# Reading a nanobody interface through its side chains

The starting design is a 112-residue nanobody set against an anthranilate synthase component I family protein from Microbacteriaceae, possibly just one domain of it. Every structure and binding outcome here is computed, and none has been measured.

Target sequence: MHYSHQAQLSEITGLPVLGESSVTFWTSNAPHIIAARDDAGWSLLESTGSLVGEFVSDNGGFTIVSDDGDAVERFDNWRSAVRHILRRGLRAA

Starting nanobody: EVQLVESGGGLVQAGGSLRLSCVASGISIENSILAWYRQPPGNERDWVATINRDGTVDADSVKGRFTVSRDNAKNTLYLQMNSLEPEDTATYYCWDILKNIWGQGTLVTVSS

The two are predicted to dock like this:
């Protein structure tokens, strides 16, 4: 690992903005990356670049979307959406 | 137009070292998520390492032997490969993950 600190999801203060650096956080010993896809959408990636899930902002909340673009589940805050994707991705692997 | 071009591959003896370059155009690598992948002959592409602005993560198979770095002024990503083994023989690619753009690859052959 070449990071000075392995940030936890709770330490990430905000979502990345399109065109700016992605953010990295750790779950247990596995790093994950959140990156903006557009002004209202984000990808959650494994360190390999494999897509774990995506979510979009809408009407003051965040919606997890499937690979087909279908809405899966809505959350009031983005950390809850990310945690849900990680829980689902680990089981669906 | 976004383009990635790898170079620096060649034939090297086991235990030797080699540095690969990936020159980018049409993007700034400073804020990009870039990865090195390799494809051994007759096999699928294997992840080697990923870099973003905050740091790097390496595959266990290359940890301690390979180092990823970048030179933002030259818009170039590097892969320093030390203690090379015959199993490192592969075509090495750089990849811009979000734009889904791959370079054409550079061949590394590690001989006994």
């Amino acid at each position: 690992m070449h990071y000075s600190h392995q940030a936890q999801l709770s330490e990430i203060t905000g979502l990345p903005v399109l065109g700016e650096s992605s953010v990295t956080f750790w779950t247990s010993n596995a790093p994950h990356i959140i990156a903006a896809r557009d002004d209202a959408g984000w990808s959650l990636l494994e360190s390999t670049g494999s897509l774990v899930g995506e979510f979009v902002s809408d009407n003051g909340g965040f919606t997890i979307v499937s690979d087909d673009g279908d809405a899966v589940e809505r959350f009031d805050n983005w950390r809850s959406a990310v945690r849900h994707i990680l829980r689902r991705g680990l089981r669906a692997a | 137009e976004v383009q990635l071009v790898e170079s620096g591959g060649g034939l090297v003896q086991a235990g030797g070292s080699l540095r690969l370059s990936c020159v980018a155009s049409g993007i700034s690598i400073e804020n990009s998520i870039l990865a090195w992948y390799r494809q051994p002959p007759g096999n699928e592409r294997d992840w080697v390492a990923t870099i973003n602005r905050d740091g790097t993560v390496d595959a266990d198979s290359v940890k301690g032997r390979f180092t990823v770095s970048r030179d933002n002024a030259k818009n170039t990503l590097y892969l320093q490969m030390n203690s090379l083994e015959p199993e490192d023989t592969a075509t090495y690619y750089c990849w811009d993950i979000l734009k889904n753009i791959w370079g054409q690859g550079t061949l590394v052959t590690v001989s006994s």

Residues are numbered sequentially along each chain, not by an antibody scheme. In the binder's CDR1 loop, Asn31 rests against target Glu20, and Ile33 against target Ser22 and the target's own Ile33. In CDR2, Asn52 hydrogen-bonds to target Tyr3, Ser22 and Thr24, while Val57 lies against target Tyr3, Pro31 and Ser47.

The target loop from Ser47 to Gly49 meets the binder's framework residues Tyr37 and Trp47, along with Thr50 of CDR2 and Trp95 and Ile97 of CDR3. Nearby, binder Leu98 touches target Ala35. Each trial swaps binder residues in the best design so far, which at first is this one.

Trial 1. If the binder carries serine in place of Thr56 and leucine in place of Ile97, does it bind more strongly? Prediction: no, it weakens greatly. Thr56 lies against target His2 and Ile97 against target Gly49, but the variant has no reliable pose. Both swaps look mild, yet each removes a branch next to the backbone, which may matter for a close fit.

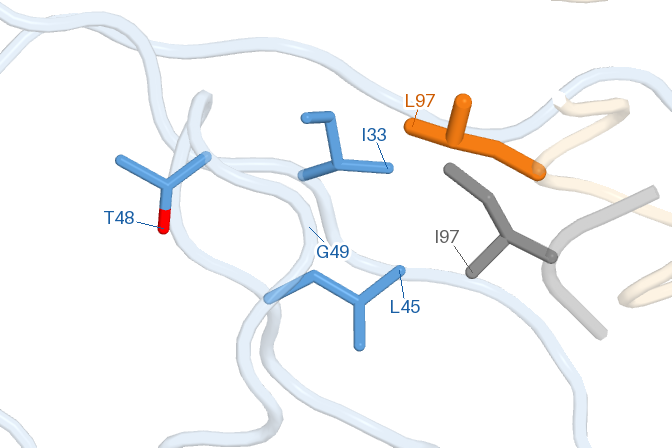
Leucine in place of Ile97 near target Thr48 and Gly49, with the old side chain gray, the new one orange and target residues blue. Only one of the repeated predictions is pictured each time, with dashes for its possible hydrogen bonds; some don't hold up in repeat predictions, and the text doesn't count them.

Trial 2. What is the binding consequence of phenylalanine in place of Arg53 and asparagine in place of Leu98? Prediction: greatly reduced binding. Arg53 touches target Ser21, Leu98 covers target Ala35, and the variant cannot be placed with confidence. A polar amide is plausibly a poor partner for alanine's methyl group, though the new ring at 53 could also be responsible.

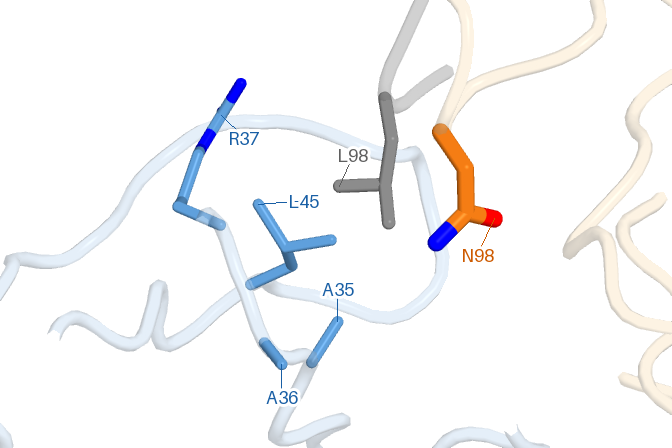
Asparagine in place of Leu98, overlaid on the earlier pose near target Ala35, Arg37 and Leu45.

Trial 3. If we swap in asparagine for Arg53, tyrosine for Thr56, proline for Val57 and tyrosine for Asp58, does the binder hold on differently? Prediction: yes, its hold is weaker. Asn53 adds a hydrogen bond to target Ser21, but Pro57 keeps only target Tyr3 and Ser47, letting go of Pro31. Tyr56 and Tyr58 merely graze target Tyr3 and Met1, respectively, and the old contacts with target His2, including Asp58's hydrogen bond, are gone. The losses seem to outweigh the gain.

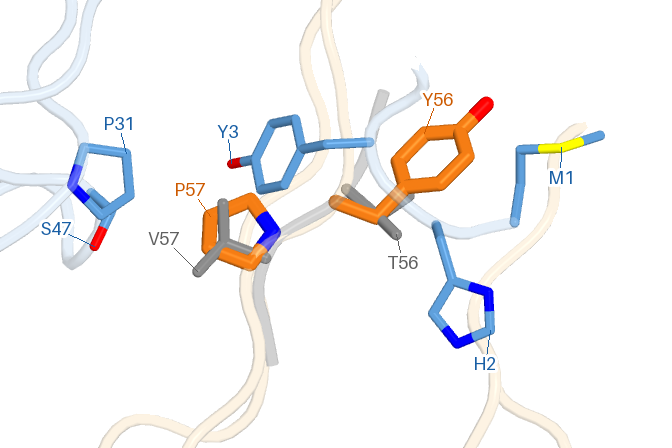
Proline in place of Val57 and tyrosine in place of Thr56, near target His2, Tyr3, Pro31 and Ser47.

Trial 4. Good or bad for binding: glutamine in place of both Arg53 and Ile97, glycine in place of Asp58, and threonine in place of Trp95? Prediction: very bad. No dependable pose emerges. Trp95 and Ile97 both press on target Gly49, and because glycine has no side chain, the binder must supply the bulk there. Smaller or more polar residues may cover it poorly, and Gly58 also gives up the side chain that reaches toward target His2.

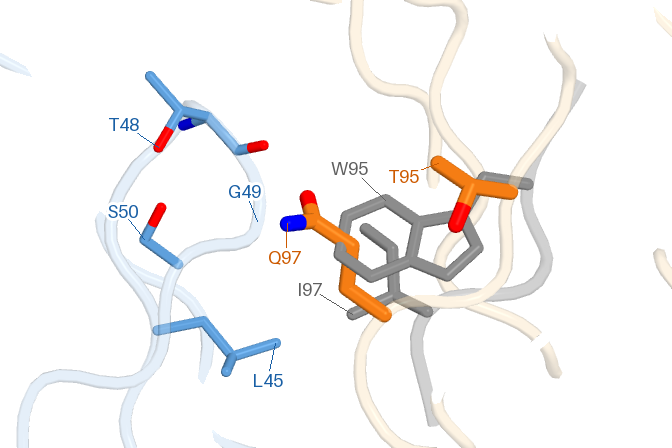
Glutamine in place of Ile97 and threonine in place of Trp95, near target Thr48, Gly49 and Ser50.

Trial 5. Is a variant with tyrosine in place of Arg53, valine in place of Asp54, alanine in place of Ile97 and phenylalanine in place of Leu98 better, worse or the same? Prediction: far worse. The original residues touch target Ser21, Tyr3, Gly49 and Ala35, in that order, while the variant's placement is uncertain. Alanine may leave a gap over Gly49 and phenylalanine may crowd Ala35, but the four swaps cannot be judged separately.

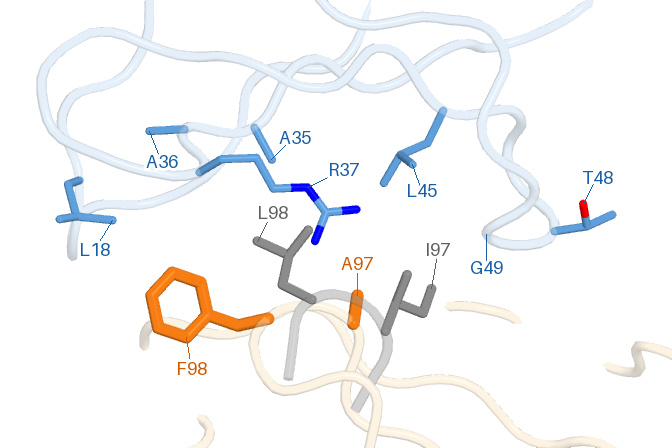
Phenylalanine in place of Leu98 and alanine in place of Ile97, overlaid on the earlier pose near target Ala35, Leu45 and Gly49.

Trial 6. True or false: serine in place of both Asn52 and Asp54 outperforms the best design so far. Prediction: false, it falls far short. Asn52 bonds to target Tyr3, Ser22 and Thr24, and Asp54 leans on Tyr3. The variant has no trustworthy pose. Shortening both side chains may loosen this part of CDR2, although that does not show either original residue to be essential.

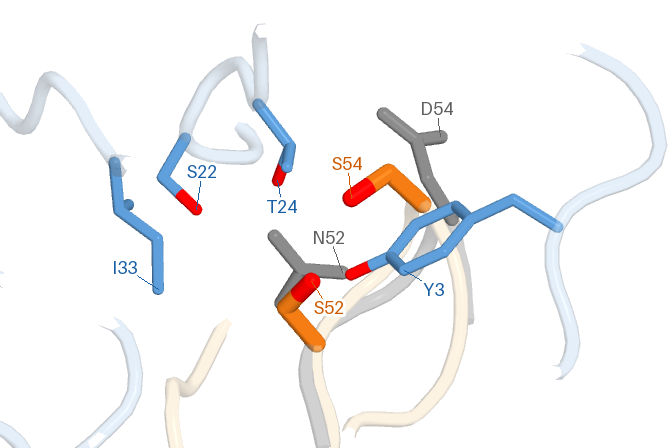
Serine in place of Asn52 and Asp54, overlaid on the earlier pose near target Tyr3, Ser22 and Thr24.

Trial 7. Would glutamine in place of Ile33 and asparagine in place of Thr50 strengthen binding? Prediction: no, binding would be much weaker. Binder Ile33 offers a nonpolar surface to target Ser22 and Ile33, and Thr50 hydrogen-bonds to the backbone of target Ser47. With the two amides, no pose is convincing. Asparagine can form hydrogen bonds too, but perhaps not at the distance and angle this backbone requires.

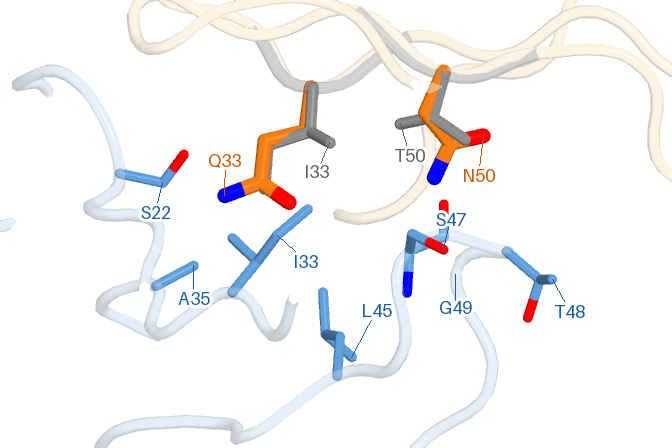
Glutamine in place of Ile33 and asparagine in place of Thr50, overlaid on the earlier pose near target Ser22, Ile33 and Ser47.

Trial 8. How would you summarise the effect of aspartate in place of Asn52 and glutamine in place of Ile97? Prediction: sharply reduced binding. The variant finds no clear seat on the target. Aspartate keeps asparagine's shape but brings a charge close to target Tyr3, Ser22 and Thr24, which may be costly to bury. Glutamine again puts a polar group where isoleucine covers target Gly49.

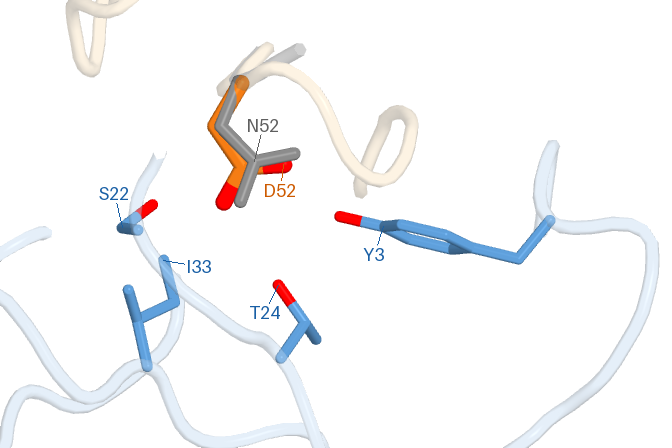
Aspartate in place of Asn52, overlaid on the earlier pose near target Tyr3, Ser22 and Thr24.

Trial 9. With leucine in place of Thr50 and threonine in place of Asn52, does the binder's grip change? Prediction: yes, it loses much of its hold. There is no firm pose to inspect. Leucine lacks a hydroxyl to offer the backbone of target Ser47, and branched threonine may sit awkwardly where Asn52 meets target Ser22 and Thr24.

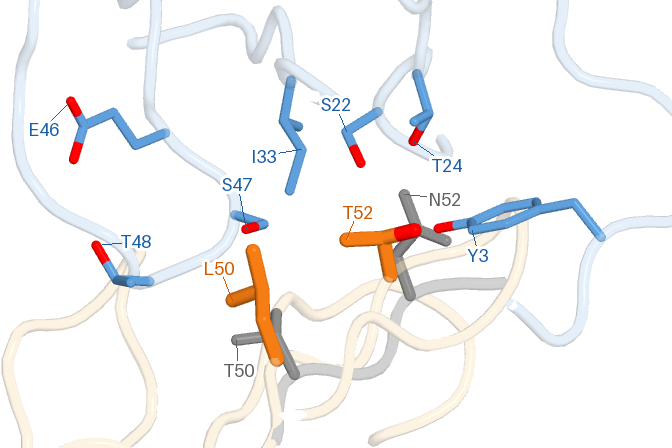
Threonine in place of Asn52 and leucine in place of Thr50, overlaid on the earlier pose near target Ser22, Thr24 and Ser47.

Trial 10. Good or bad for binding: phenylalanine in place of Val57 and valine in place of Ile97? Prediction: very good. Phe57 keeps valine's contacts with target Tyr3, Pro31 and Ser47 and also reaches Thr24. Val97 still covers target Gly49, although binder Thr56 slips away from target His2. The broad ring probably fills space that valine leaves open, but neither swap is tested alone. Both carry forward in the new best design so far.

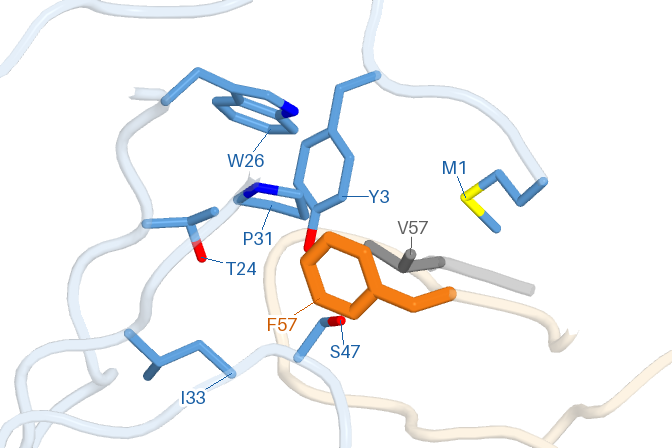
Phenylalanine in place of Val57, near target Tyr3, Thr24, Trp26, Pro31 and Ser47.

Trial 11. Is the binder better, worse or the same with histidine in place of both Asn31 and Thr50, leucine in place of Ile33 and arginine in place of Leu98? Prediction: much worse. The swaps alter contacts with target Glu20 and Ser21, the Ser47 backbone, Ser22 and Ile33, and Ala35, leaving the pose unresolved. One possible cause is that Arg98 brings a positive charge to a nonpolar spot close to target Arg37.

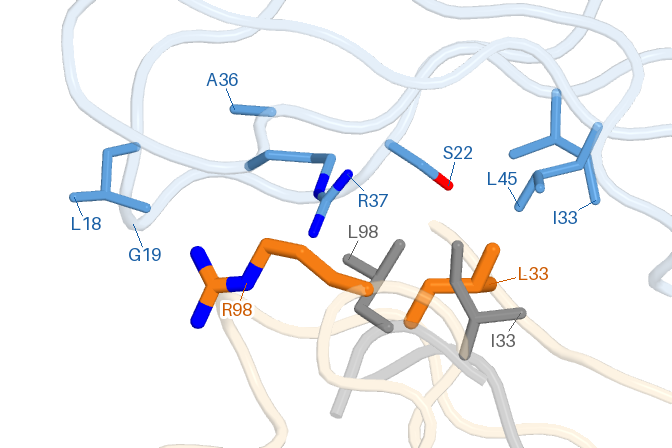
Leucine in place of Ile33 and arginine in place of Leu98, near target Ser22, Ile33, Arg37 and Leu45.

Trial 12. True or false: glycine in place of Asn31, phenylalanine in place of Thr50, leucine in place of Asn52 and tyrosine in place of Phe57 beat the best design so far. Prediction: false, by a wide margin. No credible pose remains. Gly31 has no side chain for target Glu20 and Ser21, and neither Phe50 nor Leu52 can make its predecessor's side-chain hydrogen bonds. With so much altered, this says little about tyrosine's extra hydroxyl at 57.

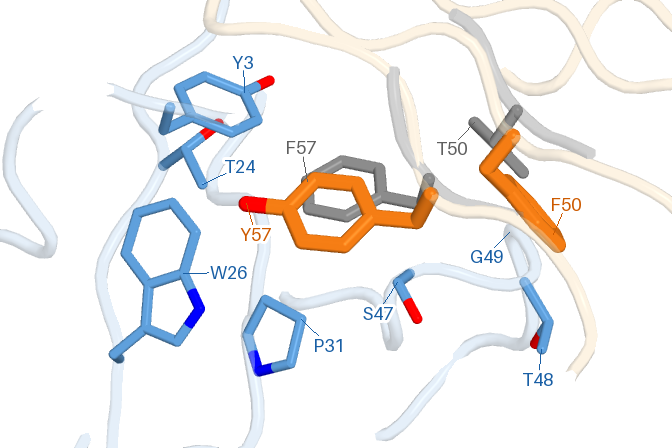
Tyrosine in place of Phe57 and phenylalanine in place of Thr50, overlaid on the earlier pose near target Thr24, Pro31 and Ser47.

Trial 13. If the binder carries phenylalanine in place of Ile33, arginine in place of Asn52, aspartate in place of Gly55 and valine in place of Leu98, does binding get stronger? Prediction: no, it gets far weaker. The binder adopts a different pose, in which Phe33 lies against target Ala35, Arg37, Ser43 and Leu45. Arg52 touches target Leu51 and forms a salt bridge with Glu54, but sits near the like charge of Arg37. Gly55's backbone bond to target Tyr3 is lost, Asp55 has no lasting partner, and Val98 only brushes target Ile33 and Leu45. The new contacts apparently cannot make up for the old ones.

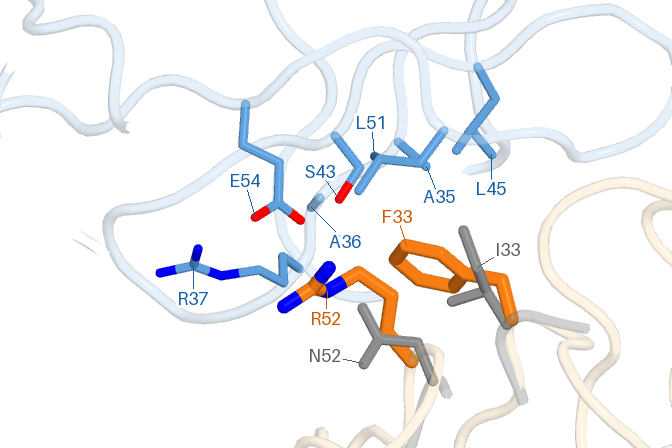
Phenylalanine in place of Ile33 and arginine in place of Asn52, with the earlier binder overlaid on the variant's pose near target Arg37, Leu45 and Glu54.

Trial 14. What follows for binding from serine in place of Thr50 and lysine in place of Asp54? Prediction: greatly reduced binding. The variant cannot be positioned reliably. Serine keeps a hydroxyl for the backbone of target Ser47 but lacks the methyl group that may help orient it. Lysine reverses the charge beside target Tyr3, so either swap could be the cause.

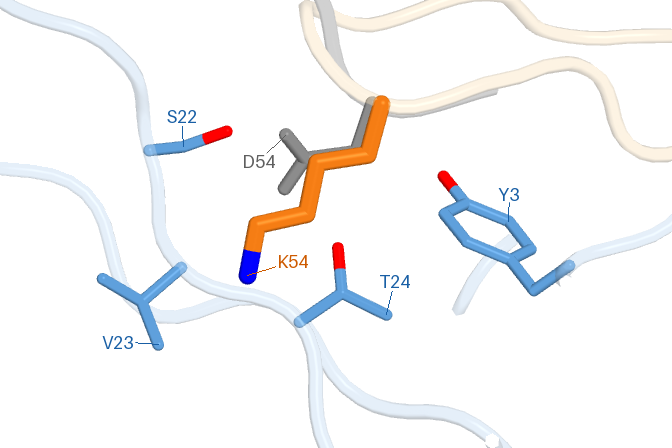
Lysine in place of Asp54, overlaid on the earlier pose near target Tyr3, Ser22 and Thr24.

Trial 15. If we swap in threonine for Phe57 and leucine for Val97, does the binder hold on differently? Prediction: yes, far less well. Its pose becomes uncertain. Threonine is probably too small to span target Tyr3, Thr24, Pro31 and Ser47 as the ring does. Leucine at 97 also appears in trial 1, hinting that target Gly49 suits a side chain that branches closer to the backbone.

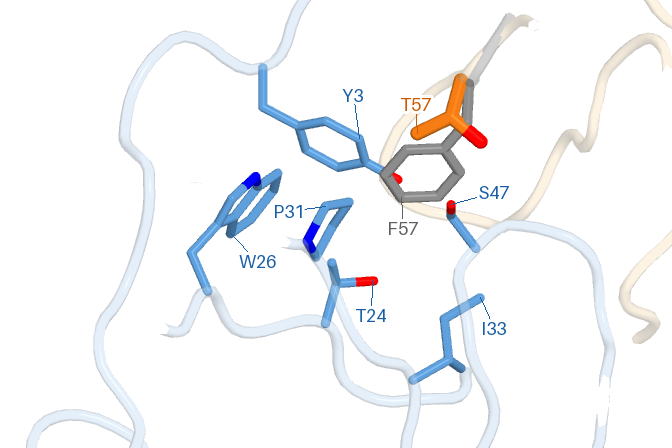
Threonine in place of Phe57, overlaid on the earlier pose near target Tyr3, Thr24, Pro31 and Ser47.

Trial 16. Good or bad for binding: aspartate in place of Asn31 and proline in place of Thr50? Prediction: very bad. The binder shifts to another pose, where Asp31 has no steady contact and Pro50 rests on target Leu51 instead of bonding to Ser47. Aspartate may be repelled by target Glu20, which Asn31 touches, and proline both removes the hydroxyl and constrains the backbone.

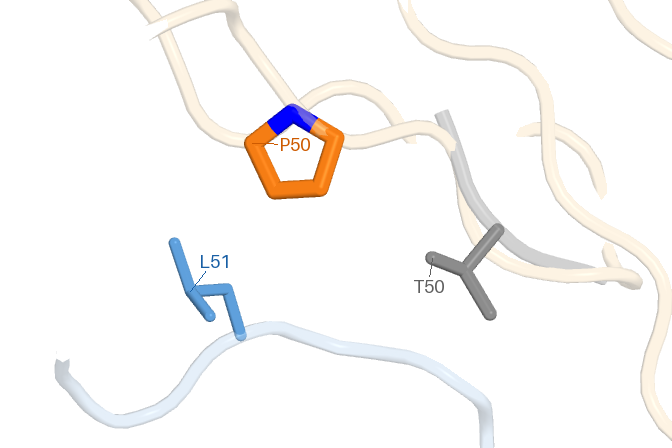
Proline in place of Thr50, with the earlier binder overlaid on the variant's pose near target Leu51.

Trial 17. Is glutamate in place of both Ile33 and Thr50 better, worse or the same for binding? Prediction: far worse. No well-defined complex appears. The original residues meet uncharged partners, target Ser22, Ile33 and the Ser47 backbone. Burying carboxylates there would probably strip away their water with no positive charge to compensate.

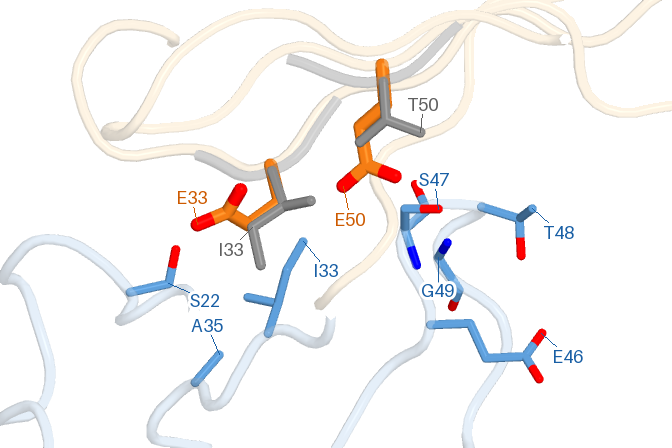
Glutamate in place of Ile33 and Thr50, overlaid on the earlier pose near target Ser22, Ile33, Glu46 and Ser47.

Trial 18. True or false: alanine in place of both Asn52 and Arg53, aspartate in place of Gly55 and arginine in place of Lys99 outperform the best design so far. Prediction: true, they outperform it. Ala52 gives up asparagine's hydrogen bonds and nestles against target Ile33, while Asp55 trades glycine's backbone bond to target Tyr3 for a hydrogen bond to Thr24. Ala53 only skims target Ser21 and Ser22, and position 99 makes no steady contact before or after. Binder Asn31 also gains a contact with target Gly19. The small alanine may make room for Asp55 to take over at Thr24, something it does not do alongside Arg52 in trial 13. No swap can claim the credit alone, and all four carry forward.

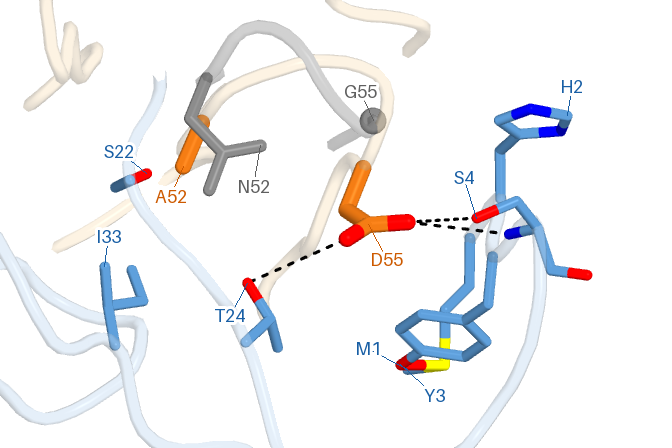
Alanine in place of Asn52 and aspartate in place of Gly55, near target Tyr3, Ser22, Thr24 and Ile33.

Trial 19. Would threonine in place of Ile33, serine in place of Thr50, aspartate in place of Ala52 and isoleucine in place of Phe57 strengthen binding? Prediction: no, it would weaken greatly. The pose is again unreliable. Asp52 puts a charge where alanine meets the nonpolar target Ile33, and Ile57 lacks the flat face that covers target Thr24, Pro31 and Ser47. The smaller residues at 33 and 50 may also loosen the fit at target Ser22 and Ser47.

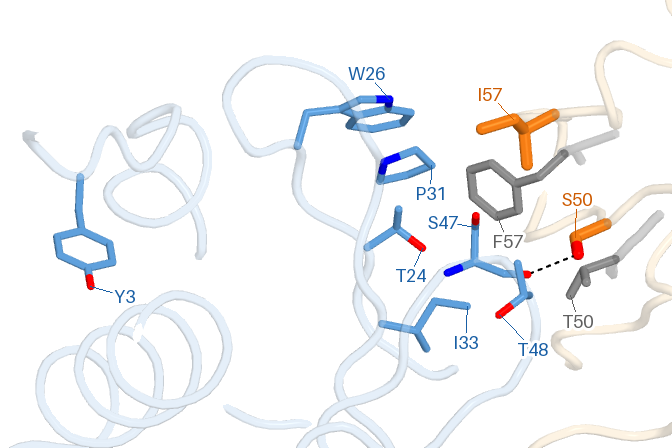
Isoleucine in place of Phe57 and serine in place of Thr50, near target Thr24, Pro31, Ser47 and Thr48.

The best design overall comes from trial 18. It differs from the start by Ala52, Ala53, Asp55, Phe57, Val97 and Arg99, and is predicted to bind far better, with a confidently modelled interface.

Final nanobody: EVQLVESGGGLVQAGGSLRLSCVASGISIENSILAWYRQPPGNERDWVATIAADDTFDADSVKGRFTVSRDNAKNTLYLQMNSLEPEDTATYYCWDVLRNIWGQGTLVTVSS

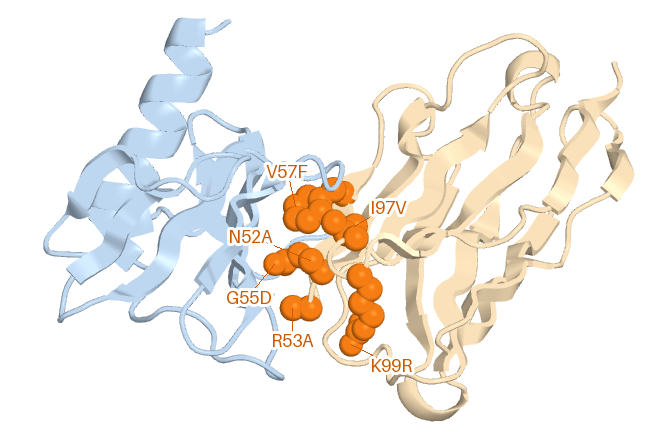
The whole final complex, with the target pale blue, the binder pale orange and the side chains that differ from the start as orange spheres.

So what does this target want from a binder? Along its Ser47 to Gly49 loop, the predictions favor backbone hydrogen bonds from binder Tyr37 and Thr50, with nonpolar cover from Trp47, Trp95 and a valine or isoleucine at 97. In CDR2, they favor phenylalanine at 57 across target Thr24, Pro31 and Ser47, and a small alanine at 52 against target Ile33, together with Asp55 bonding to Thr24.

Around these, the favored design has binder Asn31 hydrogen-bonding to target Gly19 and Ser21, Ile33 against target Ser22, Leu98 against target Ala35, and the Thr56 backbone bonding to target His2.

The predictions disfavor replacing binder Thr50, Ile33 or Leu98, putting a charge at 52, shrinking the ring at 57, or using leucine, alanine or glutamine at 97. Every trial combines swaps, so these are patterns across variants and not verdicts on single residues. Taken together, they favor snug, mostly nonpolar packing with well-placed hydrogen bonds.